Side-chain preferences of a nanobody modelled against an actinomycete 8-oxo-dGTP diphosphatase

The surface covered on the target, an 8-oxo-dGTP diphosphatase from Actinomycetes, consists mostly of two loop segments, bordered by strand residues. The binder is a 121-residue nanobody that meets this surface with CDR2 and CDR3. Every structure and binding effect described here comes from computation, not measurement.

Target sequence: MPFEPFRAAVAVHGILRDGERTLLMRRADTTHRDGQLALPAGHLDGGEDAVAGLVRELREELGIAADPGACRLRVLVHTAPEHAEDFEYLHLFFDVGGWLGTPRIAEPHKCTELLWADTRTPPPDLVDYVGAALAAAERGETFARHGWPPAQH

Starting nanobody: QVQLVESGGGLVQAGGSLRLSCAASGYSISKLAVGWFRQAPGKEREGVAAMNGKTGNTLYADSVKGRFTISRDKGKNTVYLQMDSLKPEDTATYYCAAKKKWGNMFKMEHWGQGTQVTVSS

Here is the predicted structure of the unmutated complex.
């Protein structure tokens, strides 16, 4: 029988730092996690590598030009689907080591606020898997699971 | 201490070209992040172009991409901004700025005095 590979959605997230602070965006006009804080992020569109997708998303959301040569994968988070019909996600979290421009809300229908926050004391309304990723990064971990049942057997 | 001196500004007709120079002293431009910024009267200063001195990578604001080119001459320790297809909206004081660490380019550590560019219609 032909092999049909499993498929998951891929999202890319940018960690932009100013000293000890990390840039967060308040989500708007969404059915899920509306009003919560997250990193700048988006889905890969296919036909682009993960860094190219990240650079595109940062331009669209924040109006900044990020240096693809200074993007480094920090953490991968594998999330379980919340409902049976949802996708599994691979969330790729990149340090963004350089960019030109001042971050601004370039998509006001999707974002109502930009906030520079010290995520070692995370705001209480931070999206859960984003919080898991940033905590894993602080521990020096490069992989995390989120939303999976405890191991069996 | 890093010092930066801009030159090459002036008056030019729309559609014309200018080349700005930023002569650096006190530190090698191959170890600096160098950027060009501009400020029109009544507006906030904005980043126009930047170069990572270690890698040579360049970044441009969308408003100038395809028209402006940042470059350097390591022997002269000088960074340039070639400005082509100039528009009246490009009228501003242009500043060269530098920092030692590639990163957040809206927070620069060293600034030049600026050079005026005026584009008439």
């Amino acid at each position: 029988m032909p092999f049909e590979p499993f498929r998951a959605a891929v999202a890319v997230h940018g960690i932009l730092r100013d000293g000890e602070r990390t840039l967060l965006m308040r989500r708007a006009d969404t059915t899920h996690r509306d009003g919560q804080l997250a990193l700048p992020a988006g889905h890969l569109d296919g036909g682009e590598d993960a860094v190219a997708g990240l650079v595109r998303e940062l331009r669209e959301e924040l109006g900044i030009a990020a240096d693809p040569g200074a993007c480094r994968l920090r953490v991968l988070v594998h999330t379980a689907p919340e409902h049976a019909e949802d996708f599994e996600y691979l969330h790729l979290f990149f340090d963004v080591g350089g960019w030109l421009g001042t971050p601004r809300i370039a998509e006001p229908h999707k974002c109502t606020e930009l906030l520079w926050a010290d995520t070692r004391t995370p705001p209480p309304d931070l999206v859960d898997y984003v919080g898991a990723a940033l905590a894993a990064a602080e521990r020096g971990e490069t992989f995390a699971r989120h939303g999976w049942p405890p191991a069996q057997h | 201490q890093v010092q930066l001196v801009e030159s090459g500004g002036g008056l030019v007709q729309a559609g014309g070209s200018l080349r700005l120079s930023c002569a650096a002293s006190g530190y090698s431009i191959s170890k600096l992040a160098v950027g060009w910024f501009r400020q029109a009267p009544g507006k906030e200063r904005e980043g126009v172009a930047a170069m990572n001195g270690k890698t040579g990578n360049t970044l441009y604001a969308d408003s100038v991409k395809g028209r402006f080119t940042i470059s350097r001459d390591k022997g002269k320790n000088t960074v340039y901004l070639q400005m082509d297809s100039l528009k009246p909206e490009d009228t501003a004081t242009y500043y060269c700025a530098a920092k030692k660490k590639w990163g957040n380019m809206f927070k620069m550590e060293h600034w030049g005095q600026g050079t005026q560019v005026t584009v008439s219609s």

Numbering is sequential along each chain rather than by an antibody scheme. At the outset, binder Asn57 and Trp102 hydrogen bond to target Asp67, the backbones of binder Gly103 and Met105 bond to that of target Trp99, and binder Lys107 forms a salt bridge with target Asp18. All substitutions are in the binder, and each variant is built from and compared with the incumbent, the best design so far.

The first variant combines p.Trp102Ala and p.Lys107Arg in CDR3, and predicted binding is sharply reduced. No reliable pose emerges. Alanine cannot reproduce the tryptophan's hydrogen bond to target Asp67 or its packing on Asp67 and Gly98, whereas arginine keeps the charge that pairs with target Asp18. The truncation is the likelier cause, but the two are not separated.

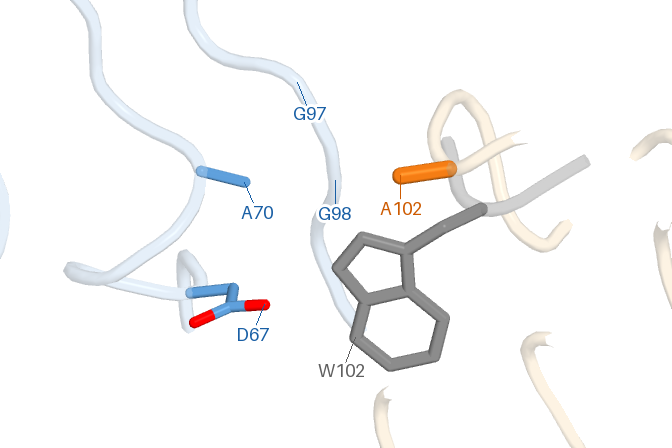
Position 102 in p.Trp102Ala near target Asp67 and Gly98, with the old side chain gray, the new one orange and target residues blue. Here and below, any dashes link polar atoms that lie close in one sampled model; the text follows the consensus of the predictions, so the two can differ.

The CDR3 substitution p.Asn104Lys is computed to be unfavorable. Lysine retains the asparagine's packing on target Trp99 and adds packing and a salt bridge at target Asp18, but binder Lys107 stops packing on that aspartate. The two lysines may compete for one partner.

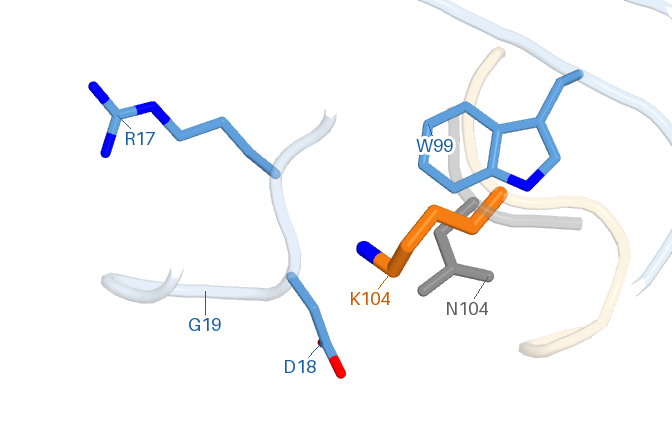
The p.Asn104Lys substitution beside target Asp18 and Trp99.

With p.Leu59Tyr in CDR2, the predicted effect is strongly negative. Leucine packs on target Asp67, Trp99 and Leu100, while the tyrosine variant cannot be placed with confidence. A long, rigid ring probably does not fit this space.

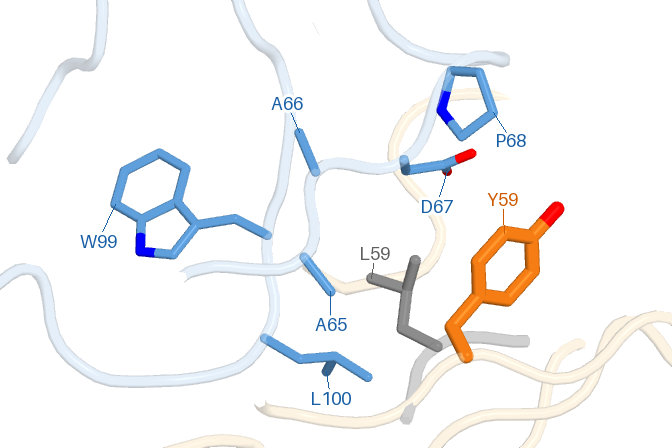
The p.Leu59Tyr substitution among target Asp67, Trp99 and Leu100.

Pairing p.Trp102Tyr with p.Phe106Ile in CDR3 leaves predicted binding essentially unchanged, and the incumbent stays. Tyrosine preserves the hydrogen bond to target Asp67 and extends the packing to Gly97. Isoleucine gives up the phenylalanine's contacts with target Trp99, Thr102, Pro103 and Trp116, and only grazes Gly101 and Thr102. Either both substitutions are tolerated or their effects cancel.

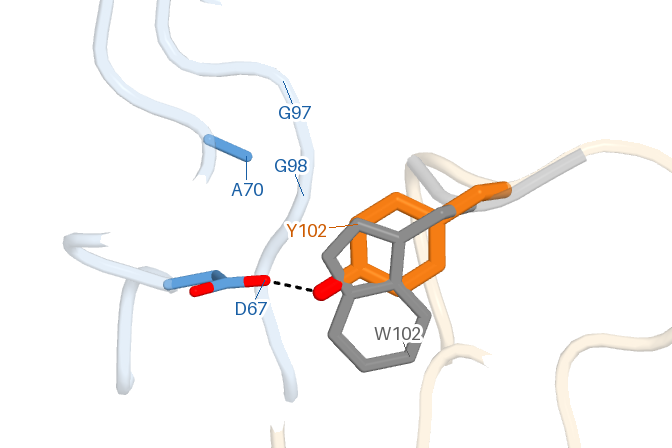
The p.Trp102Tyr substitution near target Asp67, Gly97 and Gly98.

The p.Phe106Trp variant scores level with the incumbent and is not kept. The larger ring holds all the phenylalanine's partners and also reaches target Gly101, so extra aromatic area at this position seems to offer little.

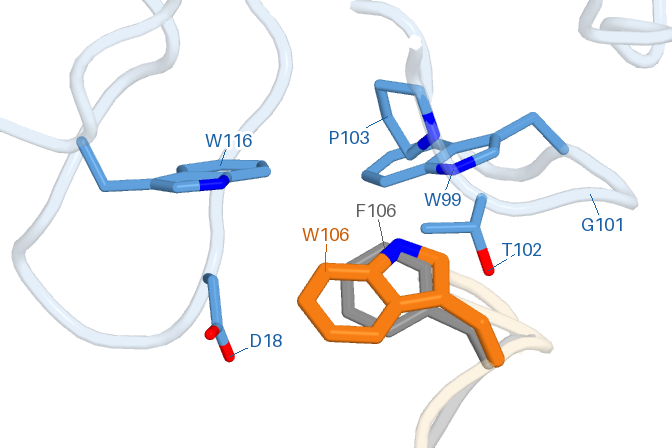
The p.Phe106Trp substitution near target Trp99, Pro103 and Trp116.

With p.Asn104Trp, predicted binding is improved, and this variant becomes the incumbent. Where asparagine packs only on target Trp99, tryptophan also covers Asp18, Thr102, Pro103 and Trp116 and hydrogen bonds to the Gly101 backbone. Binder Met105 and Phe106 cease packing on target Trp99, and Phe106 also leaves Pro103. The indole, a broad ring with a hydrogen bond donor, appears to serve this largely nonpolar patch better from position 104.

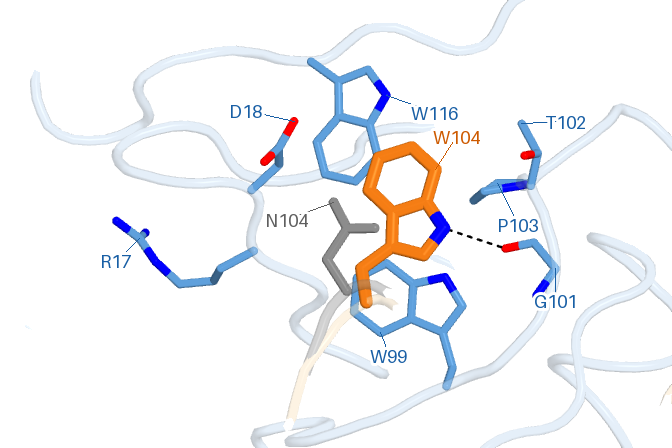
The p.Asn104Trp substitution with target Trp99, Gly101, Pro103 and Trp116.

The p.Trp102Phe variant scores far below the new incumbent. It has no dependable pose. Phenylalanine is aromatic but lacks the donor with which tryptophan, and earlier tyrosine, can bond to target Asp67, which suggests that a ring alone is insufficient here.

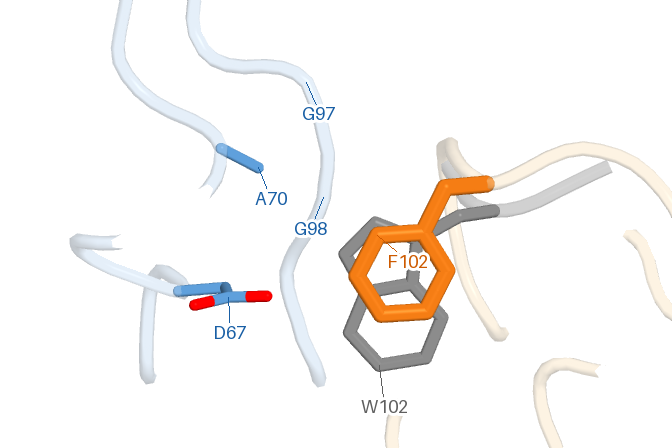
The p.Trp102Phe substitution facing target Asp67 and Gly98.

For p.Trp104Leu, the predicted effect is negative. Leucine still packs on target Asp18 and Trp99 but loses Thr102, Pro103, Trp116 and the bond to Gly101. Binder Met105 and Phe106 recover some packing, yet the hydrogen bonds from binder Asn57 to target Asp67 and from binder Met105 to target Trp99 disappear. Hydrophobicity apparently cannot replace the indole's reach and donor.

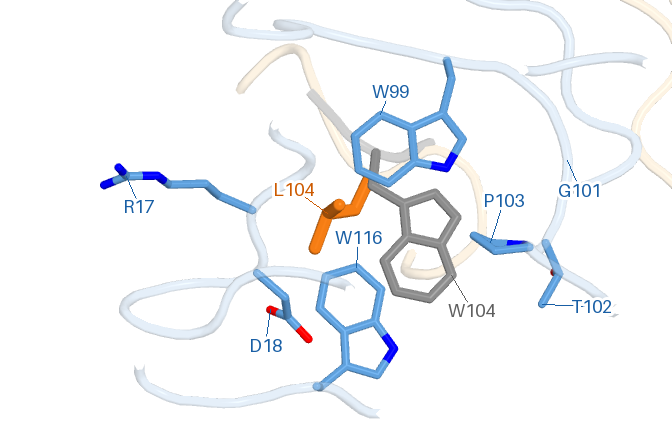
The p.Trp104Leu substitution near target Asp18, Trp99 and Trp116.

Introduced on the Trp104 background, p.Leu59Tyr is computed to be highly unfavorable. The leucine now packs on target Ala65 and Ala66 as well as Asp67, Trp99 and Leu100, and tyrosine again yields no trustworthy pose. The same result on two backgrounds supports a limit on size or shape.

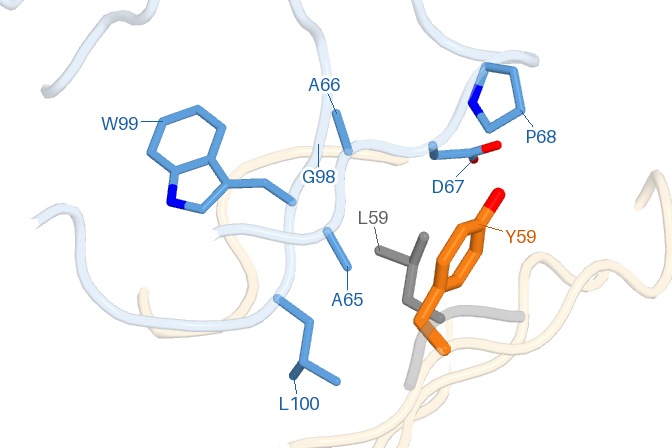
The p.Leu59Tyr substitution between target Ala65, Ala66, Asp67, Trp99 and Leu100.

Predicted binding is reduced by p.Met105Leu in CDR3. Leucine keeps both the backbone bond to target Trp99 and the packing on Leu100, and even adds packing on Trp99. These contacts do not explain the decline, though the flexible, unbranched methionine may fit more comfortably.

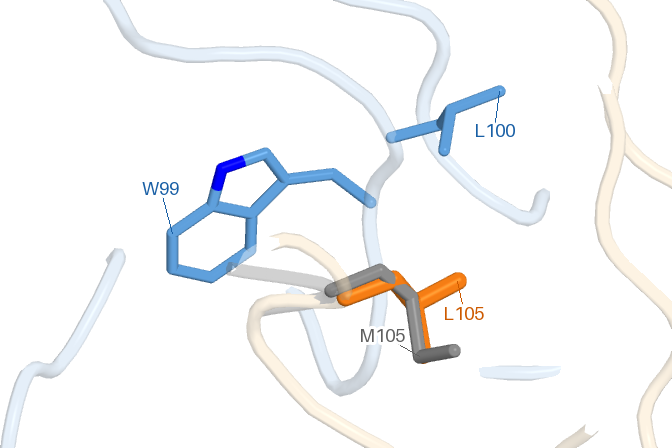
The p.Met105Leu substitution against target Trp99 and Leu100.

A variant carrying p.Ala50Arg in CDR2 and p.Gly103Leu in CDR3 scores far below the incumbent. Its position on the target is uncertain. The alanine lightly touches target Leu100, and the glycine bonds to the Trp99 backbone. Both substitutions add bulk where the chains approach, and either could be responsible.

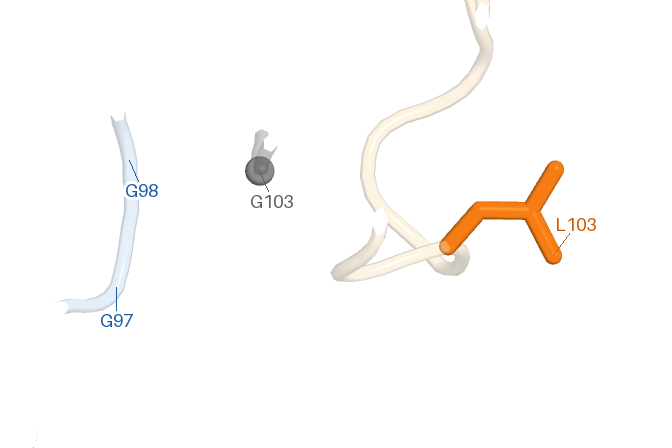
The p.Gly103Leu substitution near target Gly97 and Gly98, with the variant laid onto the earlier design's pose.

On its own, p.Gly103Arg greatly reduces predicted binding. Again no convincing complex forms. Glycine probably lets the two backbones come close enough to bond at target Trp99, and a bulky side chain, whether arginine or leucine, would obstruct that approach or strain the loop.

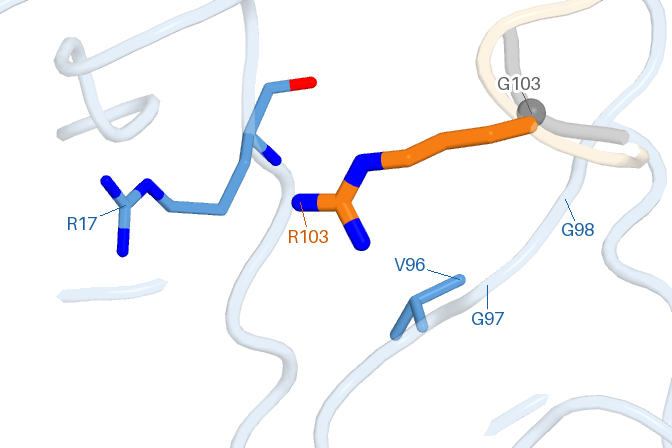
The p.Gly103Arg substitution near target Arg17, Val96, Gly97 and Gly98.

The substitution p.Phe106Glu is computed to be favorable and is carried forward. With binder Trp104 in place, the phenylalanine only brushes target Thr102. Glutamate packs on target Leu100 and Gly101 and hydrogen bonds to the Gly101 backbone, while binder Met105 regains packing on target Trp99. An underused ring seems to have been exchanged for a polar group suited to the exposed edge of the loop.

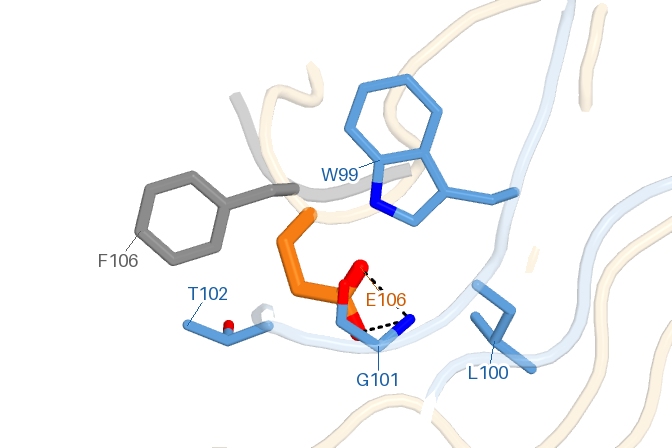
The p.Phe106Glu substitution beside target Leu100, Gly101 and Thr102.

In CDR2, p.Asn52Arg has no appreciable predicted effect and is set aside. Asparagine makes only glancing contact with target Asp67. Arginine extends toward target Gly69 and Ala70 but touches all three just as lightly, forming no salt bridge despite its complementary charge.

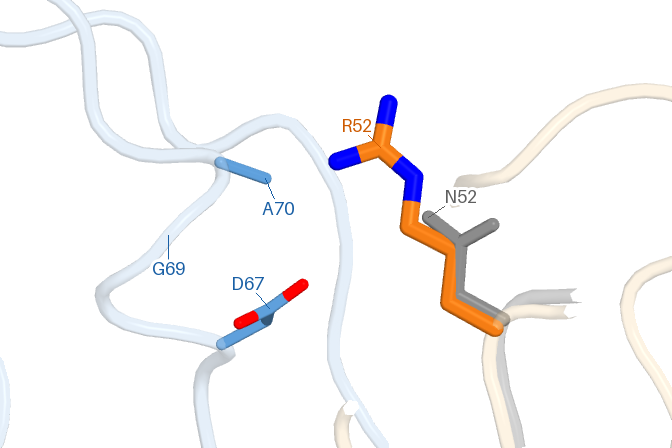
The p.Asn52Arg substitution near target Asp67, Gly69 and Ala70.

Predicted binding is unchanged by the CDR3 charge reversal p.Lys100Asp, and the incumbent is retained. Neither side chain makes a persistent contact with the target, which is consistent with this indifference.

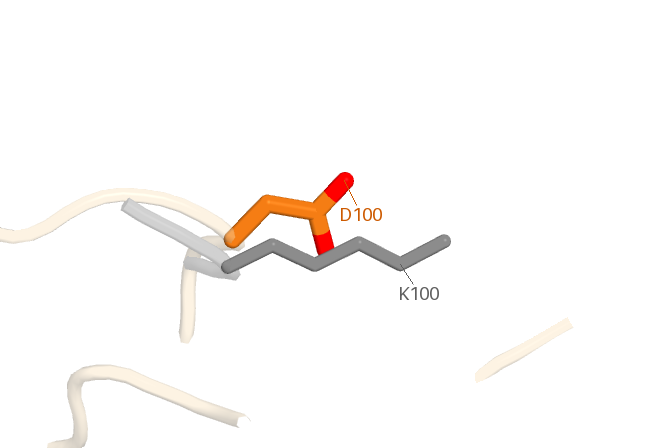
The p.Lys100Asp substitution, with no target residue close enough to be drawn.

Together, p.Asn57Asp in CDR2 and p.Lys100Asp score about the same as the incumbent and are not adopted. Position 57 still packs on target Asp67 but trades its hydrogen bond for a close approach of like charges. Binder Asp100 stays out of contact, and binder Leu59 gains packing on target Ala66. The expected penalty does not appear, so the bond from Asn57 may contribute little.

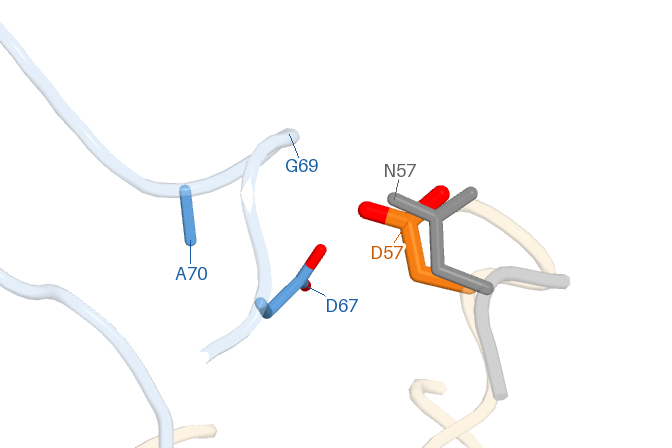
The p.Asn57Asp substitution near target Asp67, Gly69 and Ala70.

When p.Lys100Asp is joined by p.Met108Ala, also in CDR3, the predicted effect is positive, and both are kept. Neither position contacts the target steadily before or after. Elsewhere, binder Ala50 packs on target Leu100, binder Asn52 bonds to target Asp67 and binder Leu59 packs on target Ala66, while binder Asn57 and Met105 lose their packing on target Asp67 and Trp99, respectively. Since p.Lys100Asp alone is neutral, the alanine appears to make the difference, perhaps by letting CDR3 settle differently, although it is never tested without Asp100.

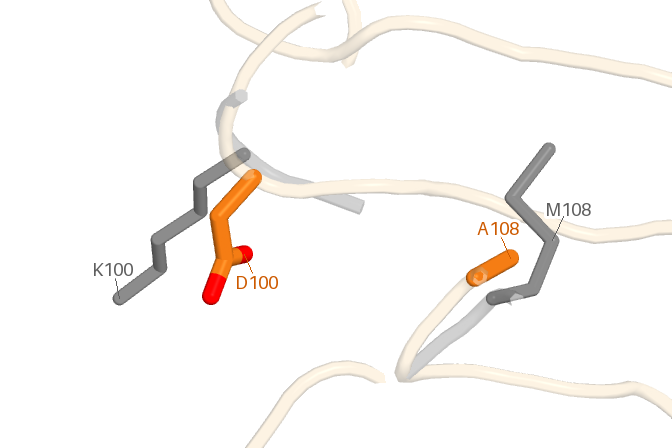
The p.Lys100Asp and p.Met108Ala substitutions, with no target residue close enough to be drawn.

This variant is the best overall. It carries p.Lys100Asp, p.Asn104Trp, p.Phe106Glu and p.Met108Ala, its interface is modelled with confidence, and its predicted binding is far above that of the starting design.

Final nanobody: QVQLVESGGGLVQAGGSLRLSCAASGYSISKLAVGWFRQAPGKEREGVAAMNGKTGNTLYADSVKGRFTISRDKGKNTVYLQMDSLKPEDTATYYCAAKDKWGWMEKAEHWGQGTQVTVSS

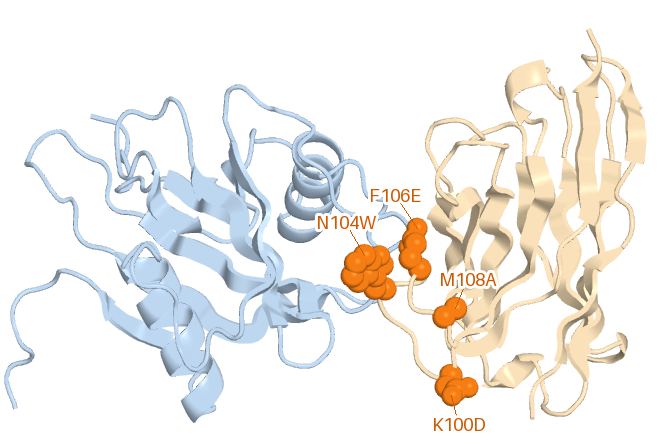
The whole final complex, with the target pale blue, the binder pale orange and the side chains that differ from the start shown as orange spheres.

On this target, the predictions favor a CDR3 lying closely along the loop from target Gly97 to Pro103. Binder position 102 is best served by an aromatic hydrogen bond donor facing target Asp67, and position 103 by glycine, whose backbone finally bonds to target Gly97 and Trp99. Tryptophan is preferred at binder 104, spanning target Trp99, Pro103 and Trp116, with methionine at 105 against target Leu100. Alongside that tryptophan, glutamate at 106 engages the target Gly101 backbone. Binder Leu59 packs between the two target loops, and binder Lys107 retains its salt bridge with target Asp18, though its contribution is not isolated. Away from the interface, alanine is favored at binder 108 in the presence of Asp100.

The predictions disfavor tyrosine at binder 59, a ring without a donor at 102, bulk at 103, lysine or leucine in place of tryptophan at 104, and leucine at 105. Adding positive charge near the target's aspartates brings no computed gain in these variants, whereas a close fit to the loop and hydrogen bonds to its backbone do.